Minibinder variants against an SMI1/KNR4 family protein

The target was an SMI1/KNR4 family protein from Flavobacteriales.

Target sequence: MSWDVAILKEKFDLNDQDYLPSPLGNRSEIVKELCALLPGLDFSDPSWGRYEGNGFSIEFSTGDDESVNTIMLHVRGGGDPMPVITLILLEQKWEAMDCSTGEFMDCKNMDDTSWVEFQKFRDKIIDRG

Starting minibinder sequence: NYVKIVAPEVTERDKRIAEELEKVIERLGPKASKEELMRELERVADAFHVAGIVVKVYRDENGNLKKVDVYLPGINVRFEFEL

This is the structural model for those sequences.
């Protein structure tokens, strides 16, 4: 179970029935840029990046195509992943949608409320299981 | 009930996903919570090897599901269910 964030080229409104996000760009260039930005990011498989932070991990899913529409981030563990996500958004000028809320994140004022609530929800399910 | 699929080109896979999503929505019923919908609809996406899901719910004045929007960012496809 992971806290999921969709990296997108631009903000959009889910109520806009005919709108789809523009592509982020070329996969090989995106992988190169992300690896330069995040020391230790492992894209040995260009479809799947793995990043280990202090108390958390982030899996980057870029897909199987040369043109990348979205990058899915799968965040696991605890700690504070927000600085890493903020860095990506600021340096690449991308947008991030919190998949649990359907709302875009504000890279100028990153709020960890959803991440904290996800961890509480995950811990309740684990205790029941 | 009515589903609209928003995609650059609607595939047979998209139609099959829509069918399975609709079955879940019908099974859970009009009072299903957003959390329950997210959890169960995510299992459908996982069965199709699509990671990540966004669910938005719209309810009438009695709290019954009126519309459910599902976005699968990994394949960039959106499903709109009118109930």
């Amino acid at each position: 179970m992971s806290w999921d964030v969709a990296i997108l080229k631009e903000k959009f409104d889910l109520n806009d029935q005919d709108y789809l996000p523009s592509p982020l760009g070329n996969r090989s260039e995106i992988v190169k840029e992300l690896c330069a930005l995040l020391p230790g990011l492992d894209f040995s498989d260009p479809s799947w990046g793995r990043y280990e932070g202090n108390g958390f991990s982030i899996e980057f899913s870029t897909g199987d195509d040369e043109s990348v529409n979205t990058i899915m981030l799968h965040v696991r563990g605890g700690g504070d992943p927000m600085p890493v996500i903020t860095l990506i958004l600021l340096e690449q000028k991308w947008e991030a949608m919190d998949c649990s809320t359907g709302e875009f994140m504000d890279c100028k004022n990153m709020d960890d409320t959803s991440w904290v609530e996800f961890q509480k929800f995950r811990d309740k399910i684990i205790d029941r299981g | 009930n009515y589903v609209k699929i928003v995609a650059p080109e609607v595939t047979e896979r998209d139609k099959r996903i829509a069918e399975e999503l609709e079955k879940v929505i019908e099974r859970l019923g009009p009072k299903a919570s957003k959390e329950e919908l997210m959890r169960e609809l995510e299992r459908v996406a996982d069965a199709f090897h699509v990671a990540g899901i966004v669910v938005k719910v719209y309810r009438d004045e009695n709290g019954n599901l009126k519309k459910v929007d599902v976005y699968l960012p990994g394949i960039n496809v959106r499903f709109e269910f009118e109930l």

All structures and binding changes described here were computed predictions for each variant, not measurements.

In trial 1, K56F, when placed in the starting design, left predicted binding where it was. Lys56, on the binder's second strand, had rested against target Leu14 and formed a salt bridge with target Glu103. Phenylalanine kept the Leu14 contact and reached target Gly102, but the salt bridge was lost, as was the one between binder Lys4 and target Asp18. Added packing may have offset the lost charge pairing. The mutation was not kept.

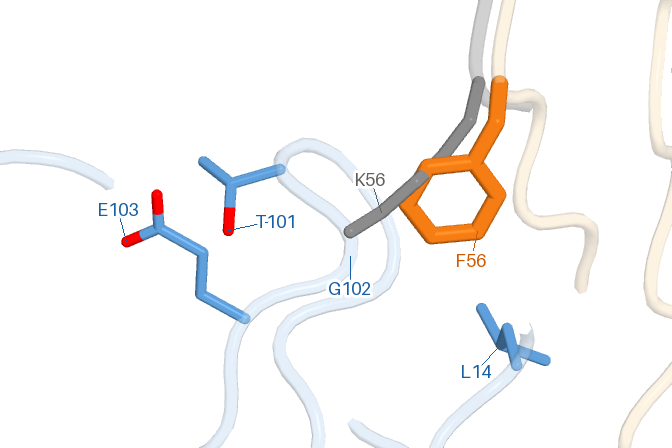
K56F is shown with target Leu14, Thr101, Gly102 and Glu103, with the old side chain gray, the new one orange and the target's residues blue. The close-ups each come from a single predicted structure, whose polar contacts are dashed; the text counts only contacts that most of the models share.

In trial 2, the sequence containing R39V was predicted to bind about as tightly as before. Neither arginine nor valine made lasting contact with the target from this position on the binder's second helix, which probably explained the indifference. Arg39 stayed.

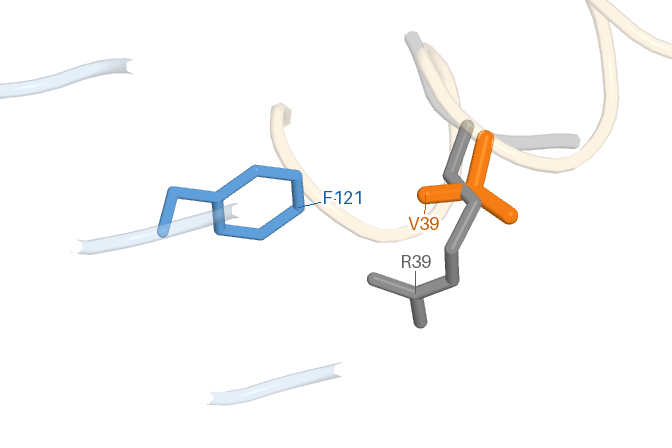
R39V is shown with target Phe121.

In trial 3, D69I was predicted to enhance affinity. Asp69, on the binder's third strand, had only grazed target Leu14 and Asn15, whereas isoleucine packed against both. A branched hydrocarbon likely suited the leucine better than a carboxylate, which is costly to shield from water. This variant became the best design so far.

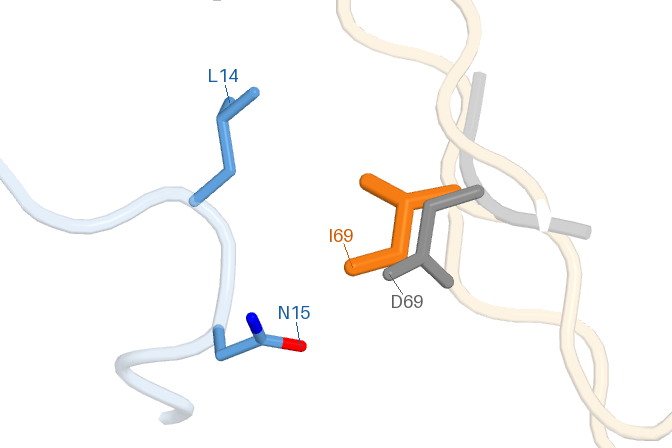
D69I is shown with target Leu14 and Asn15.

With V6Y in place in trial 4, the binder was expected to bind about the same. Val6, on its first strand, had lain against target Leu20, and tyrosine extended that contact to target Gln17. The salt bridge from binder Lys4 to target Asp18 disappeared, perhaps cancelling any gain. Val6 was retained.

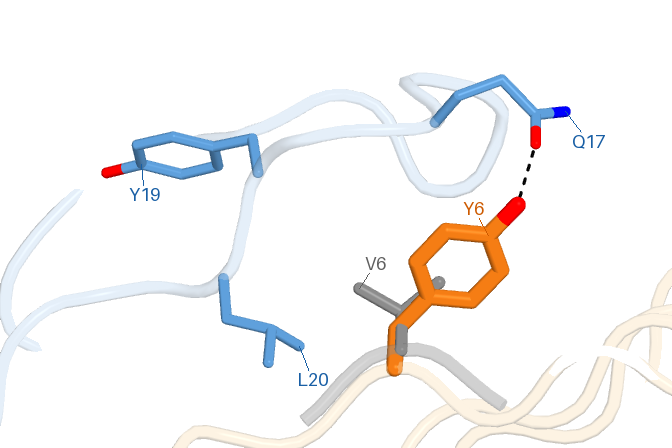
V6Y is shown with target Gln17, Tyr19 and Leu20.

In trial 5, A51N, placed in the best design so far, left modelled binding essentially unchanged. Ala51, in a binder loop, had been at the edge of contact with target Met72 and His74. The longer asparagine settled against His74, but the closer approach brought no evident benefit and the mutation was dropped.

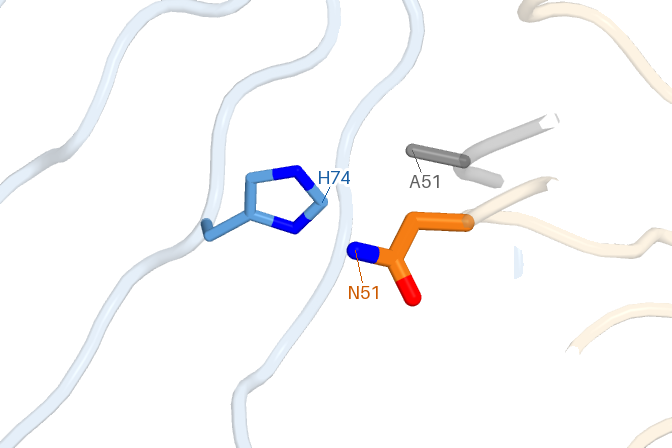
A51N is shown with target His74.

The sequence containing Y71L, in trial 6, was predicted to bind more loosely. Tyr71, on the binder's third strand, had covered a hydrophobic patch formed by target Phe12, Leu14 and Met97. Leucine reached only Leu14, suggesting that a smaller nonpolar side chain could not span the patch as the ring had. Tyr71 stayed.

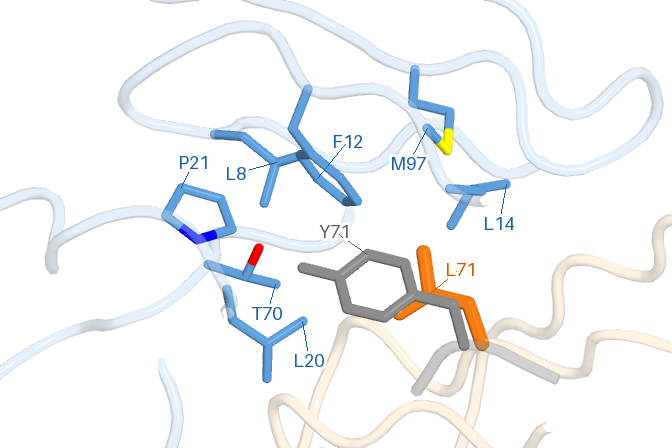
Y71L is shown with target Leu8, Phe12, Leu14, Leu20, Pro21, Thr70 and Met97.

In trial 7, Y71I was predicted to reduce affinity sharply. With the binder's ring no longer available to target Phe12, Leu14 and Met97, the complex could not be modelled reliably, so there were no new contacts to interpret. Isoleucine branches close to the backbone and may have fitted this space even less well than leucine. It was discarded.

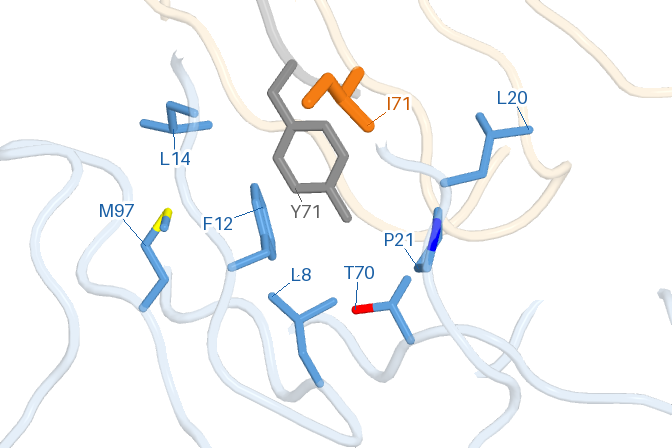
Y71I is shown with target Leu8, Phe12, Leu14, Leu20, Pro21, Thr70 and Met97.

With V54S in place in trial 8, the binder was expected to bind far worse. Val54, on its second strand, had packed against target Met97 and Cys99, and the serine variant had no dependable placement on the target. A small hydroxyl side chain was presumably a poor partner for these largely nonpolar, sulfur-containing residues, and it may also have supported the strand less well. Val54 was retained.

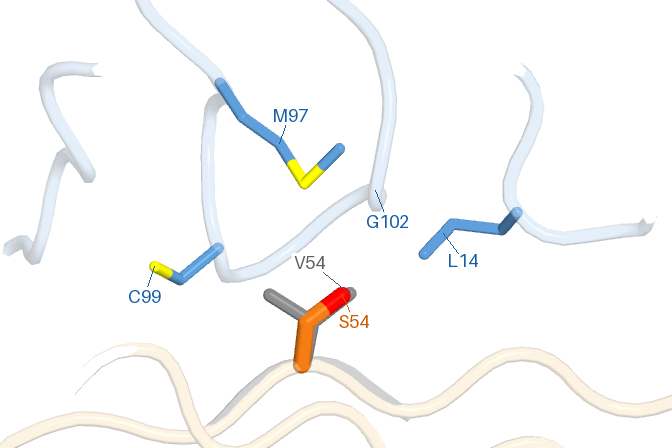
V54S, laid onto the earlier design's pose, is shown with target Leu14, Met97, Cys99 and Gly102.

In trial 9, K34F shifted predicted binding unfavorably. In the best design so far, Lys34 on the second helix had just brushed target Ser100 and Thr101. Phenylalanine found no stable contact, and binder Ile69 lost its packing against target Asn15. These small differences did not clearly explain the decline. The mutation was not kept.

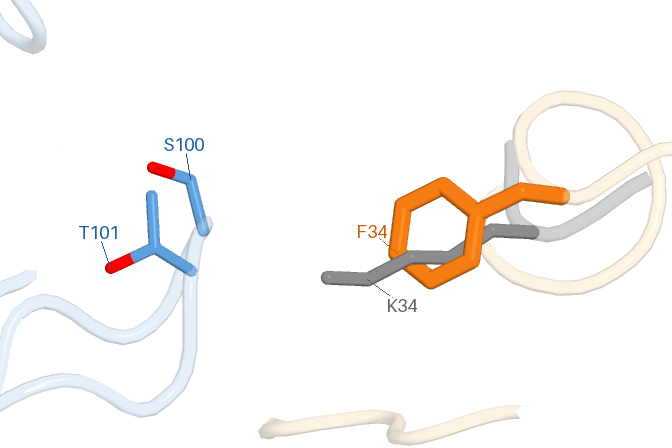
K34F is shown with target Ser100 and Thr101.

In trial 10, the sequence containing G74M was predicted to bind more tightly. Gly74, in a binder loop, had scarcely reached target Thr70. Methionine lay across target Ser61, Thr62, Thr70 and Met72, and its backbone formed a hydrogen bond with target Asn69. The long, flexible side chain apparently covered enough unused surface to outweigh the loss of a backbone hydrogen bond from binder Pro73 to target Thr70. G74M was carried forward alongside D69I.

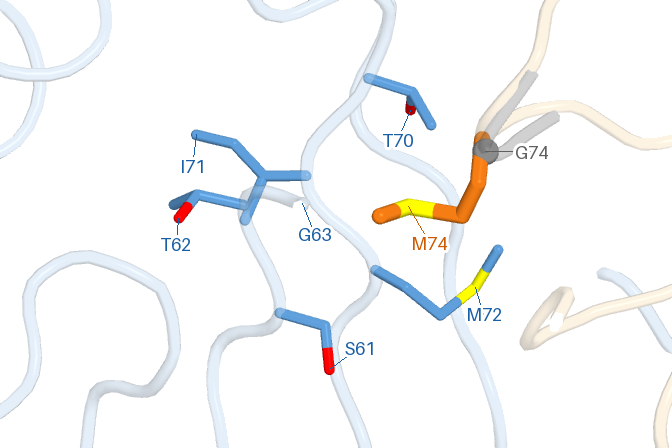
G74M is shown with target Ser61, Thr62, Gly63, Thr70, Ile71 and Met72.

In trial 11, E80I was computed to be affinity-enhancing. Glu80, on the binder's fourth strand, had made only glancing contact with target Leu14 and Gln17, while isoleucine packed against Gln17. Binder Val6 moved from target Leu20 to Gln17, binder Ile69 and Arg78 gained packing with target Leu14 and Phe12 respectively, and binder Asn76 lost its contact with target Leu20. The benefit could have come from nonpolar packing along the glutamine side chain or from this wider adjustment. E80I joined the best design so far.

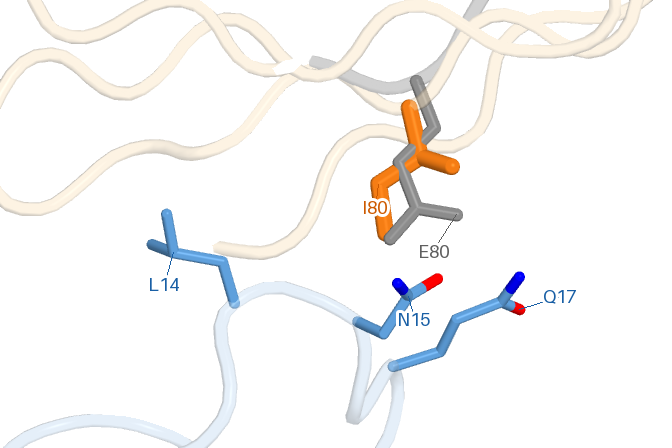
E80I is shown with target Leu14, Asn15 and Gln17.

With Y71F in place in trial 12, the binder was expected to bind about equally well. Like binder Tyr71, phenylalanine met target Phe12, Leu14 and Met97, and it also reached target Leu8. Taken with the leucine and isoleucine results, this suggested that the aromatic ring mattered and the hydroxyl was dispensable. Tyr71 remained.

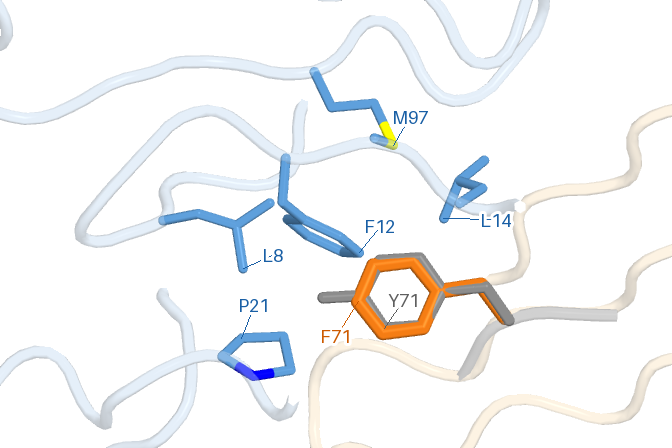
Y71F is shown with target Leu8, Phe12, Leu14, Pro21 and Met97.

In trial 13, adding A7S left predicted binding about where it was. Alanine and serine alike only skimmed target Leu20 from this binder loop, so the added hydroxyl seemed to have little to act on. The mutation was dropped.

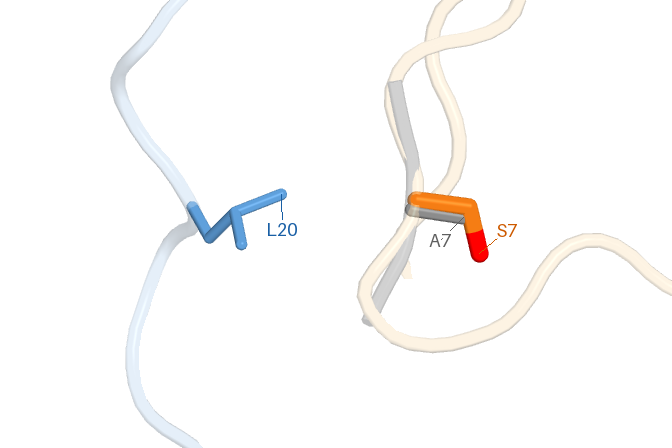
A7S is shown with target Leu20.

The sequence containing R78E, in trial 14, was modelled as binding more loosely. Arg78, on the binder's fourth strand, had packed against target Phe12 and Leu14 and formed hydrogen bonds to the target backbone at Leu14, Asp16 and Tyr19. Glutamate kept only the Leu14 packing, probably because a carboxylate cannot donate hydrogen bonds to backbone carbonyls as arginine can. New contacts from binder Lys4 to target Gln17, and from binder Val6 and Asn76 to target Leu20, did not compensate. Arg78 stayed.

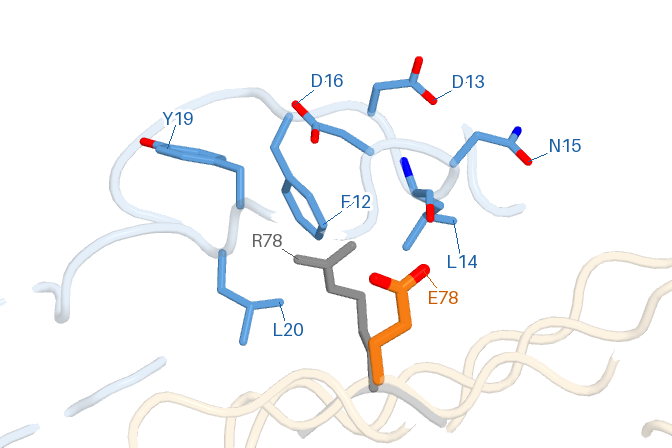
R78E is shown with target Phe12, Asp13, Leu14, Asn15, Asp16, Tyr19 and Leu20.

In trial 15, R78Y was predicted to reduce affinity. Tyrosine packed against target Leu14 and Leu20 and still bonded to the target backbone at Asp16 and Tyr19, but lacked arginine's Leu14 hydrogen bond and Phe12 contact. Binder Lys4 gained a hydrogen bond to the backbone of target Gln17 and a salt bridge with target Asp18. However, binder Ile69 drew away from target Asn15, and binder Met74 and Asn76 lost their hydrogen bonds to target Asn69 and Pro21 respectively. The rigid ring may have replaced arginine only in part while disturbing the fit elsewhere. It was not kept.

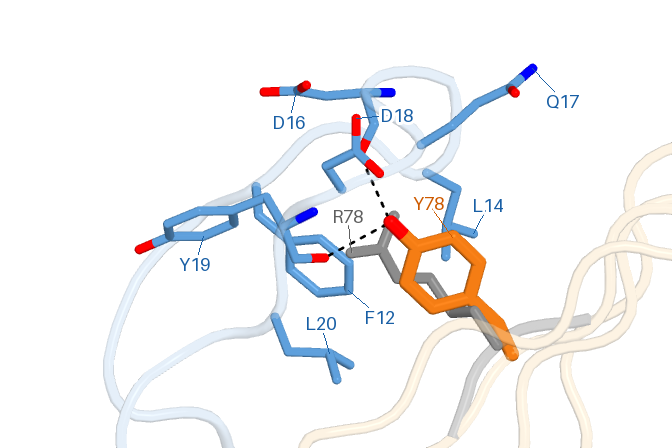
R78Y is shown with target Phe12, Leu14, Asp16, Gln17, Asp18, Tyr19 and Leu20.

With K56R in place in trial 16, the binder was expected to bind much the same. Arginine preserved the contact that binder Lys56 had with target Leu14, and traded the salt bridge to target Glu103 for a hydrogen bond to the backbone of target Gly102. As with phenylalanine here, the salt bridge appeared replaceable. Lys56 was retained.

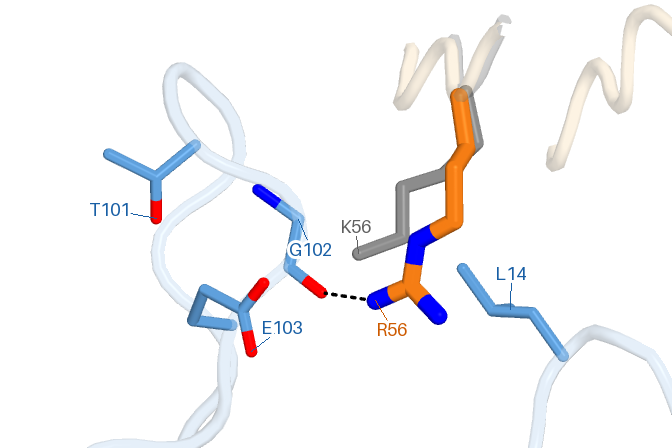
K56R is shown with target Leu14, Thr101, Gly102 and Glu103.

The best design overall carried D69I/G74M/E80I. It was predicted to bind far better than the starting design, and its interface was modelled with confidence.

Final minibinder sequence: NYVKIVAPEVTERDKRIAEELEKVIERLGPKASKEELMRELERVADAFHVAGIVVKVYRDENGNLKKVIVYLPMINVRFIFEL

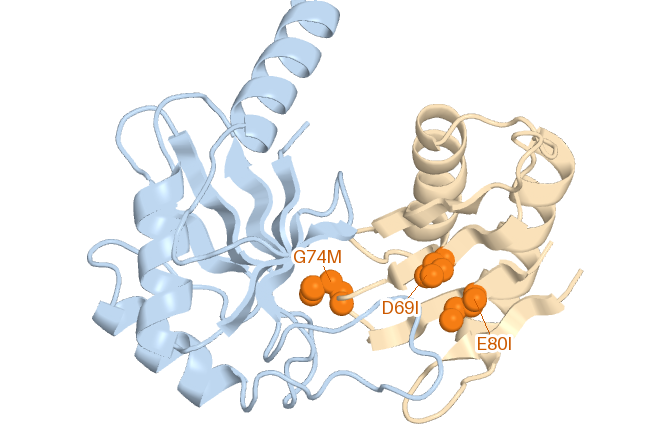
The whole final complex is shown with the target pale blue, the binder pale orange and the side chains of D69I/G74M/E80I as orange spheres.

The predictions favored a binder that covered the target's hydrophobic surface and bonded to the adjoining loop backbone. That meant an aromatic ring, tyrosine or phenylalanine, at binder position 71 against target Phe12, Leu14 and Met97, and a nonpolar valine at binder position 54 against target Met97 and Cys99. At binder position 78 they favored arginine, which combined packing with hydrogen bonds to the backbone of target Leu14, Asp16 and Tyr19. Predicted gains came where nonpolar side chains turned marginal contacts into packing: binder Ile69 against target Leu14 and Asn15, binder Met74 across target Ser61, Thr62, Thr70 and Met72, and binder Ile80 against target Gln17.

Binder positions 6, 7, 39, 51 and 56 tolerated the mutations tried without improving, so extra contact alone was no guarantee. The changes to avoid in the binder, according to the predictions, were leucine or isoleucine at 71, serine at 54, glutamate or tyrosine at 78 and, for less clear reasons, phenylalanine at 34.